# Fitting a nanobody to a VOC family protein

The nanobody covers a patch of strands and loops on a VOC family protein from an Actinomycetota bacterium. A tryptophan and a leucine offer nonpolar surface there, alongside several acidic side chains and exposed backbone groups. All structures and binding outcomes here are predictions, with no measured affinities behind them.

Target sequence: MIGRLDEVVIDCHDAGRLAEFWLGVLGGHVVRQSHEWVALYPPHGITVSFQVVPEPKSVKNRVHLDVDVDDLEDAIEATERLGATRIGEIRWDELGGFQVMADPEGNEFCLILGATPVA

Starting nanobody: QVQLQESGGGLVQAGGSLRLSCVASGREFIDAIVVWFRQAPGKERKFVAAIHNKSTSYAESVKGRFTISRDNAKNTVHLQMNSLKPEDTAVYYCHSIDKGGRLGYWGKGTQVTVSS

A model of the two together, with the target as the first chain:
């Protein structure tokens, strides 16, 4: 073991707007360190920070967040009201259900309802 | 040890109705996500309906015809199937998933055959 996971950093165009969206999804509180860097501290889980970069998103992300929810339909509607868009339909498999979403800057994430492996 | 048992399958004429039941033993369904899947011969297993608490979800092909419900007093989940079509012919499987917990459990399945 070299170290422990500290946070996820999302490169973006508008750190304030994207932090506001993710605050609505995850809860907790936001600390603005500059207009180029905003940290979100959820009540549970890892810190998510937003860093302004000049490059736009051009392809599908190869990393995405999974957001565990209590009700898929309610979560889809609530995140859409915050500025997300749905991608495709709800899918169900042996692990449960999920809906692929895009945040206001087009980053893919999943709303999930299902089992969590027990360590 | 958790065991799931489906019942209520059978042969029915098109336009008819069946009510499937899934009963769990060894634990309660109260916080479980319960999903009905079906598998026609030579086909992949496909989603039919899901229930968690009061929230329900349906495959497009069954919306308006099928209703999933839960009876916590009897530790049972039902699938009411109305206006049945030959394309609904399949083995129907009950699948139980503990939210935030262990991987799911499968029943042995119950055959539904809809004649034209």
């Amino acid at each position: 073991m070299i170290g422990r996971l500290d946070e996820v950093v999302i490169d973006c165009h508008d750190a304030g707007r994207l932090a506001e969206f993710w605050l609505g999804v995850l809860g907790g509180h936001v600390v603005r360190q500059s207009h180029e860097w905003v940290a979100l501290y959820p009540p549970h889980g890892i810190t998510v920070s937003f860093q302004v970069v000049p490059e736009p998103k051009s392809v599908k992300n190869r990393v995405h967040l999974d957001v565990d929810v209590d009700d898929l339909e309610d979560a889809i509607e609530a995140t859409e009201r915050l500025g997300a868009t749905r991608i495709g339909e709800i899918r169900w498999d042996e692990l449960g259900g999920f809906q692929v979403m895009a945040d206001p800057e087009g980053n893919e994430f999943c709303l999930i309802l299902g089992a969590t492996p027990v360590a | 040890q958790v065991q799931l048992q489906e019942s209520g399958g059978g042969l029915v004429q098109a336009g008819g109705s069946l009510r499937l039941s899934c009963v769990a033993s060894g634990r309660e369904f109260i916080d479980a996500i319960v999903v009905w899947f079906r598998q026609a011969p030579g086909k992949e297993r496909k989603f039919v309906a899901a229930i968690h608490n009061k929230s329900t979800s349906y495959a497009e092909s069954v919306k308006g015809r099928f209703t999933i419900s839960r009876d916590n007093a009897k530790n049972t989940v039902h699938l009411q199937m109305n206006s049945l079509k030959p394309e609904d012919t399949a083995v129907y499987y009950c699948h139980s998933i503990d939210k935030g917990g262990r991987l799911g459990y499968w029943g042995k399945g119950t055959q539904v055959t809809v004649s034209s």

Numbering runs sequentially along each chain and follows no antibody scheme. At the start, binder Ile33, Val35, Phe47, Ala50 and Ser57 gather around target Trp92. The binder's CDR2 loop meets target Asp70 and Asp71, while CDR3 reaches target Asp68, Asp70, Glu94 and the stretch from Leu113 to Thr116.

Every substitution is in the binder. Each variant is built from and compared with the parent, the best design so far.

## 1. Ser57→Tyr

Ser57 in CDR2 rests against target Trp92 and hydrogen-bonds to it. What happens with a much larger tyrosine?

Result: The variant is a better predicted binder and becomes the parent. Tyr57 gives up the hydrogen bond but touches target Leu72, Glu73 and Ile90 as well as Trp92. The ring probably covers nonpolar surface that serine cannot reach.

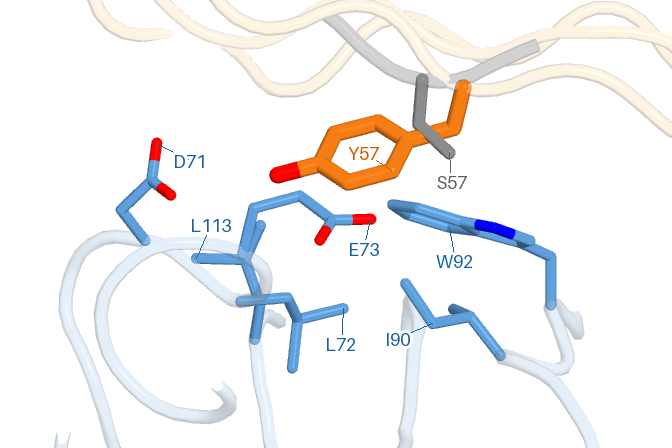
Ser57→Tyr near target Leu72, Glu73, Ile90 and Trp92, with the old side chain gray, the new one orange and target residues blue. Each close-up shows one of several predicted models, with close polar atoms joined by dashes; the text goes by what most predictions agree on, which may be fewer bonds.

## 2. Gly101→Arg/Leu103→Ile

In CDR3, Gly101 shares a backbone hydrogen bond with target Thr116, and Leu103 grazes target Leu95. How do arginine and isoleucine compare?

Result: Predicted binding is about the same, and the parent stays. Arg101 finds no lasting partner, while Ile103 only brushes target Ala115. The glycine's hydrogen bond appears dispensable.

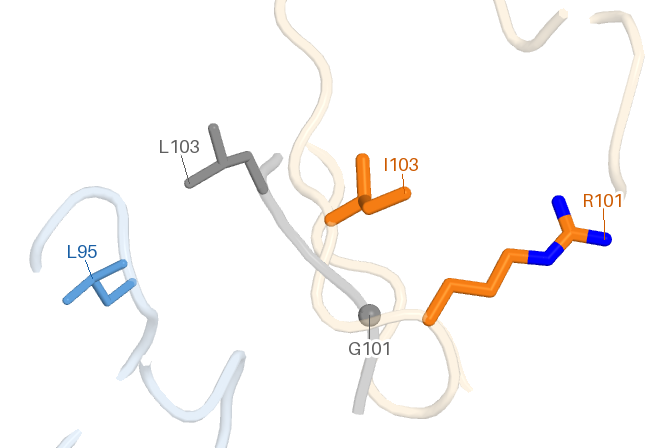
Gly101→Arg/Leu103→Ile, shown with target Leu95.

## 3. Tyr57→Phe/Ile97→Thr

Tyr57 lies against target Leu72, Glu73, Ile90 and Trp92, and Ile97 in CDR3 against target Leu95, Gly114 and Ala115. What follows from removing the first residue's hydroxyl and making the second smaller and polar?

Result: This pair underperforms in silico and is dropped. Phe57 loses target Leu72, and Thr97 keeps only a faint contact with target Ala115. Reduced packing is the likely cause, though either substitution could be responsible.

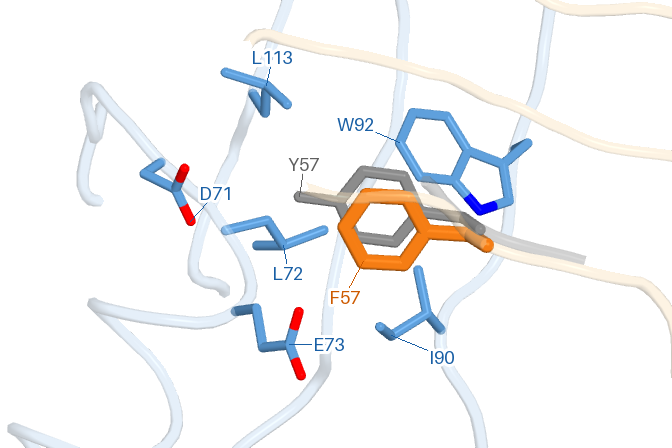
Tyr57→Phe beside target Leu72, Glu73, Ile90 and Trp92.

## 4. Tyr57→Glu/Gly100→Tyr

Tyr57 covers the patch around target Ile90 and Trp92, while Gly100 in CDR3 forms a backbone hydrogen bond with target Gly114. What do an acid and a bulky ring do in their places?

Result: The variant is a far poorer predicted binder and is set aside. It has no reliably modelled position on the target, so its contacts are unknown. Glutamate may be repelled by nearby target acids, or tyrosine may not fit where glycine sits.

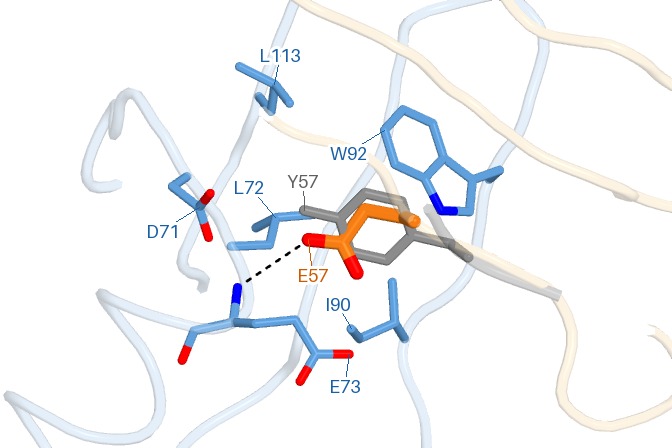
Tyr57→Glu with target Asp71, Glu73, Ile90 and Trp92.

## 5. Lys99→Arg/Arg102→Gly

Lys99 in CDR3 forms salt bridges with target Asp68 and Asp70 and leans on target Leu113. Arg102 skims target Ala115 and Val118. Does it matter if one positive side chain is exchanged and the other removed?

Result: The variant outperforms the parent in silico, and both substitutions carry forward. Arg99 keeps the salt bridges and adds hydrogen bonds to the backbone of target Val69 and Gly114, while its own backbone bonds to target Thr116. Gly102 skims the same residues as before. Arginine's broad guanidinium group, rich in hydrogen-bond donors, plausibly explains the gain, but neither substitution is tested alone.

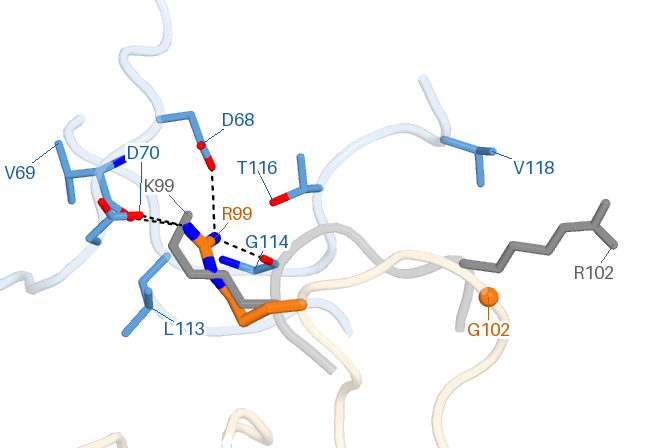
Lys99→Arg/Arg102→Gly among target Asp68, Val69, Asp70, Gly114 and Thr116.

## 6. Gly104→Val

Gly104 in CDR3 has no consistent contact with the target. What does a small, branched side chain change?

Result: The two designs are roughly level in silico, so the parent remains. Val104 lightly touches target Glu94, Leu95 and Ala115, while binder Arg99 loses its hydrogen bonds to target Gly114 and Thr116. These changes may offset each other, or both may matter little.

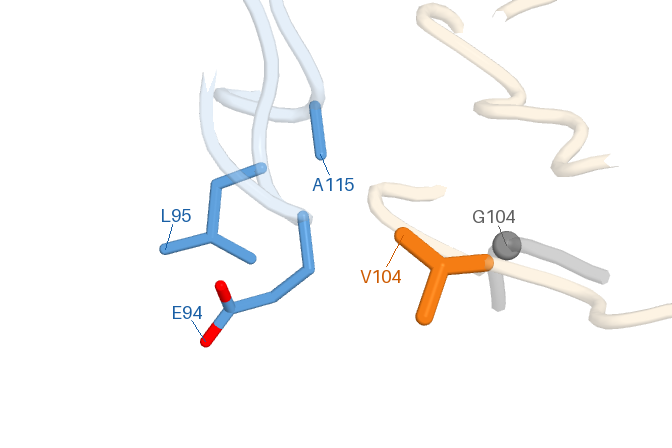
Gly104→Val near target Glu94, Leu95 and Ala115.

## 7. Tyr57→Asn/Arg99→Lys

In this parent, Tyr57 supplements its packing with a hydrogen bond to the backbone of target Leu72. Arg99 bridges target Asp68 and Asp70 and bonds to target Val69, Gly114 and Thr116. How does asparagine fare alongside a return to lysine?

Result: A far poorer predicted binder emerges, and neither substitution is kept. Asn57 hydrogen-bonds to target Glu73 and Trp92 but no longer reaches Leu72 or Ile90. Lys99 retains the salt bridges without the extra hydrogen bonds. The new polar contacts apparently cannot repay the combined losses.

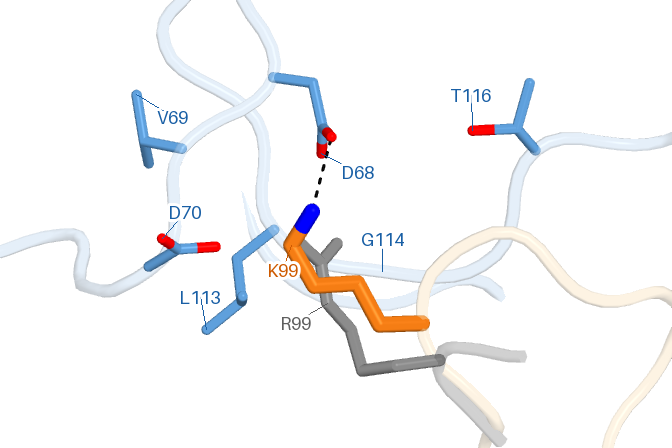
Arg99→Lys with target Asp68, Val69, Asp70, Gly114 and Thr116.

## 8. Ile33→Tyr/Tyr57→Arg

Ile33 in CDR1 nestles against target Trp92, Leu113 and Gly114, and Tyr57 against target Leu72, Glu73, Ile90 and Trp92. What comes of a ring at 33 and a positive charge at 57?

Result: The variant underperforms heavily in silico and is discarded. No dependable binding arrangement is predicted. Tyr33 might crowd the interface, and Arg57 might replace aromatic packing poorly, but there are no contacts to check either idea against.

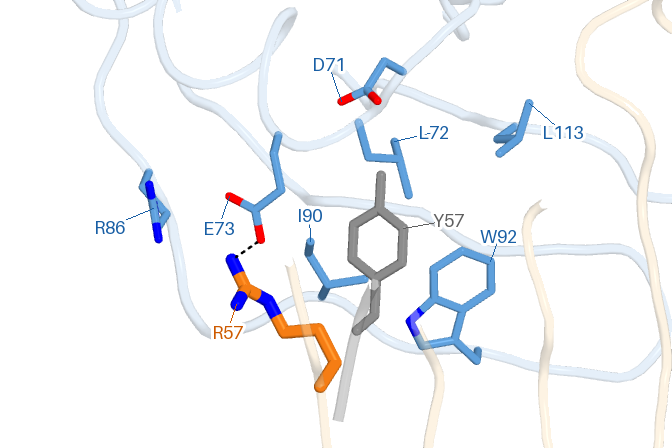
Tyr57→Arg amid target Leu72, Glu73, Arg86, Ile90 and Trp92.

## 9. Gly101→Leu

Gly101 now only grazes target Thr116 and Val118. What is the effect of a hydrophobic side chain here?

Result: Predicted binding hardly moves, and the parent is retained. Leu101 makes no stable contact, suggesting that its side chain adds little. Binder Ile33 loses its contact with target Trp92, and binder Arg99 one bond to target Thr116, without evident cost.

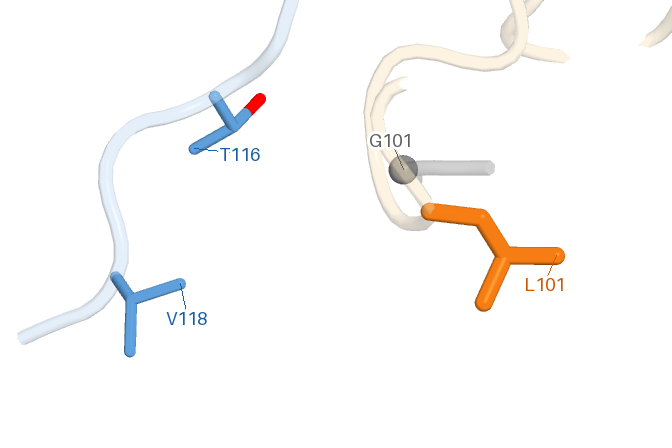
Gly101→Leu beside target Thr116 and Val118.

## 10. Val34→Ile/His52→Tyr

Val34 in CDR1 makes no regular target contact. His52 in CDR2 hydrogen-bonds to the backbone of target Asp70 and touches target Leu113. What happens when both grow?

Result: This is a better predicted binder, and it becomes the parent. Tyr52 loses the hydrogen bond but lies against both target Asp70 and Leu113, while binder Tyr57 leaves target Glu73. The larger ring at 52 may fit this surface more closely. Ile34 still has no target partner, although it could help indirectly through the nanobody's fold.

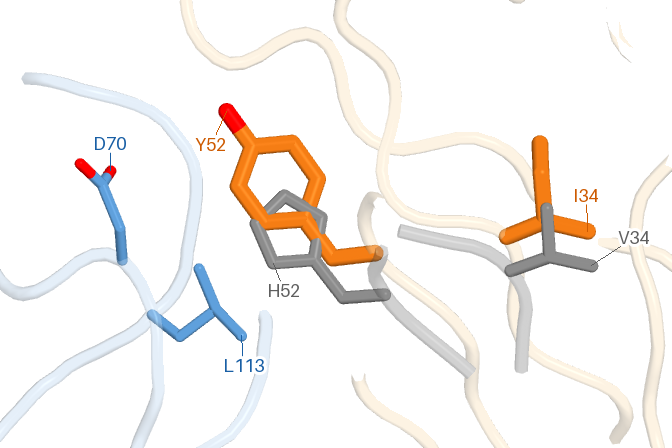
Val34→Ile/His52→Tyr, shown with target Asp70 and Leu113.

## 11. Leu103→Gln/Gly104→Val

Neither Leu103 nor Gly104 holds a contact with the target in this parent. Do glutamine and valine alter the prediction?

Result: The variant performs much like the parent in silico and is not adopted. Gln103 gains no lasting contact, and Val104 just reaches target Glu94 and Leu95. This end of CDR3 seems peripheral to the interface.

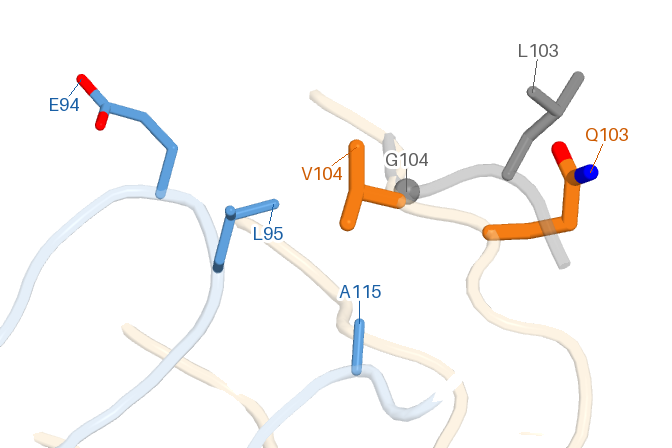
Leu103→Gln/Gly104→Val with target Glu94, Leu95 and Ala115.

## 12. Ser55→Asp/Asp98→Glu

Ser55 in CDR2 hydrogen-bonds to target Asp71, and Asp98 in CDR3 brushes target Ala115. What follows from adding one acid and lengthening another?

Result: The pair makes a poorer predicted binder, so the parent stands. Asp55 places a negative charge beside target Asp71, while Glu98 keeps the same faint contact. Binder Tyr52 loses target Asp70, and binder Gly100 bonds to target Gly114 in place of Arg99. Trading a hydrogen bond for repulsion at 55 is the likeliest cause, though it is not isolated.

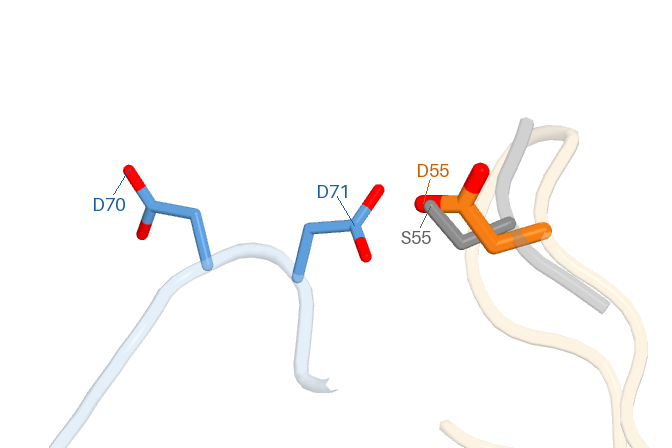
Ser55→Asp next to target Asp70 and Asp71.

## 13. Tyr52→Asp

Tyr52 rests on target Asp70 and Leu113. How does a short, charged side chain compare?

Result: Aspartate underperforms in silico, and tyrosine stays. Asp52 touches target Leu113 and Asp71, bringing like charges together, and binder Tyr57 loses a contact with target Leu113. Repulsion and the missing ring probably outweigh a new salt bridge between binder Lys54 and target Asp74.

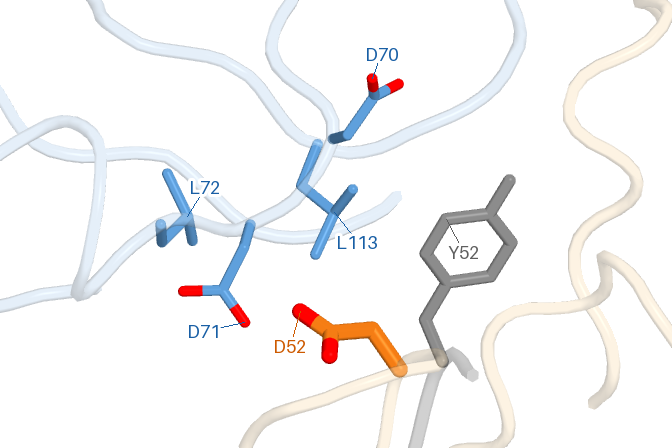
Tyr52→Asp near target Asp70, Asp71 and Leu113.

## 14. Ala50→Thr/Tyr52→Met

Ala50 in CDR2 sits against target Trp92, and Tyr52 against target Asp70 and Leu113. What do a branched threonine and a flexible methionine bring?

Result: The variant is a much poorer predicted binder and goes no further. Thr50 still touches target Trp92, but Met52 now meets target Glu73 and Trp92. Binder Tyr57 trades target Leu72 for Glu73, binder Ile33 loses target Gly114, and binder Ile97 gains target Gly96. Such scattered changes suggest that the nanobody shifts, perhaps through added bulk at 50, loss of the ring at 52, or both.

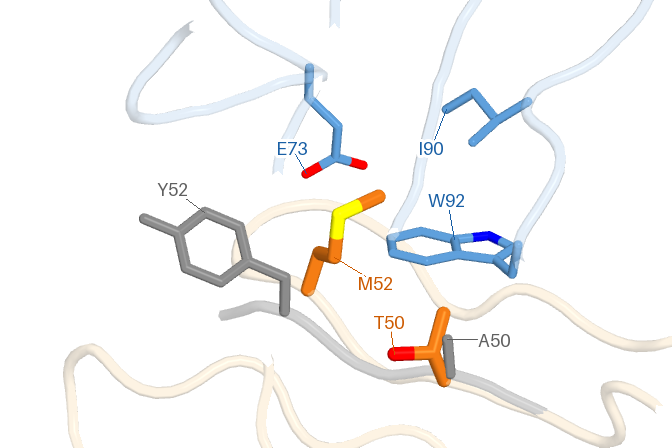
Ala50→Thr/Tyr52→Met with target Glu73, Ile90 and Trp92, the old binder superimposed on the new pose.

## 15. Ile30→Ser/Gly104→Val

Ile30 in CDR1 and Gly104 both lack persistent target contacts. What if the first becomes polar and the second hydrophobic?

Result: There is little predicted difference, and the parent is kept. Ser30 does not engage the target, and Val104 skims target Glu94 and Leu95, so both probably contribute little. Binder Arg99 loses its bond to target Gly114 with no clear penalty.

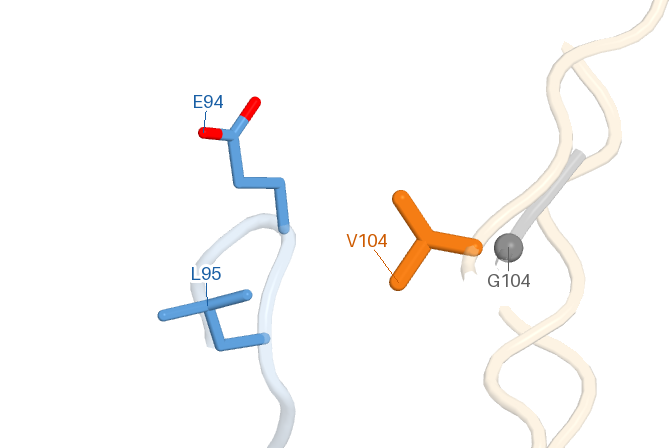
Gly104→Val beside target Glu94 and Leu95.

## 16. Gly101→Leu

Gly101 lightly touches target Thr116. How does leucine fare in a parent carrying Ile34 and Tyr52?

Result: The variant again roughly matches the parent in silico and is not carried forward. Leu101 finds no stable partner, and binder Ile97 loses its contact with target Gly114. Position 101 appears to tolerate bulk without profiting from it.

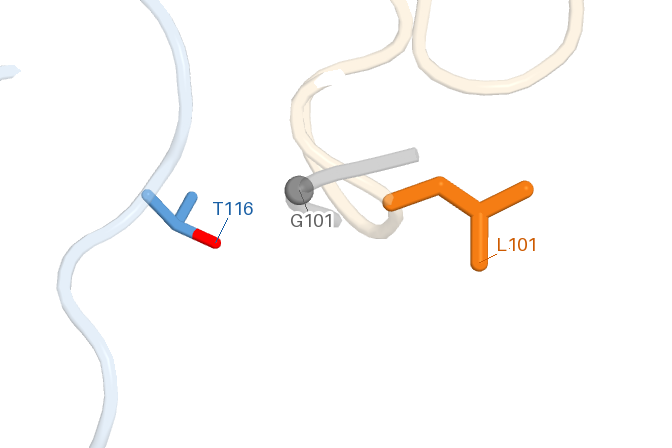
Gly101→Leu near target Thr116.

## What this target wants from a binder

The best design is variant 10, which carries Val34→Ile/His52→Tyr/Ser57→Tyr/Lys99→Arg/Arg102→Gly. It is a far better predicted binder than the starting nanobody, and its interface is modelled with confidence.

Final nanobody: QVQLQESGGGLVQAGGSLRLSCVASGREFIDAIIVWFRQAPGKERKFVAAIYNKSTYYAESVKGRFTISRDNAKNTVHLQMNSLKPEDTAVYYCHSIDRGGGLGYWGKGTQVTVSS

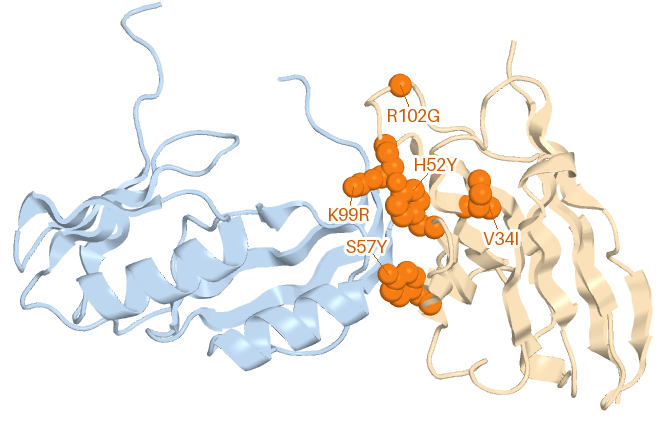
The final complex, with the target pale blue, the binder pale orange and side chains that differ from the start as orange spheres.

The predictions favor nonpolar packing around target Trp92 and Leu113. The clearest case is binder Tyr57, which reaches both, covers target Leu72 and Ile90, and hydrogen-bonds to the Leu72 backbone. Tyrosine is also favored at binder position 52. Binder Ile33, Ala50 and Ile97 look worth keeping, although each is replaced only in a paired substitution. Binder Val35, Phe37, Phe47 and His95 cover target Trp92 through Glu94 but are never varied.

Along the target's acidic stretch, the favored design supplies hydrogen-bond donors and positive charge. Binder Arg99 engages target Asp68, Asp70 and the nearby backbone, while the small, neutral Ser55 bonds to target Asp71.

The predictions argue against acids at binder positions 52, 55 and 57, against giving up either interface tyrosine, and more tentatively against extra bulk at 33, 50 or 100. The substitutions tried at 30, 101, 103 and 104 make glancing contacts at most and leave predicted binding about where it is.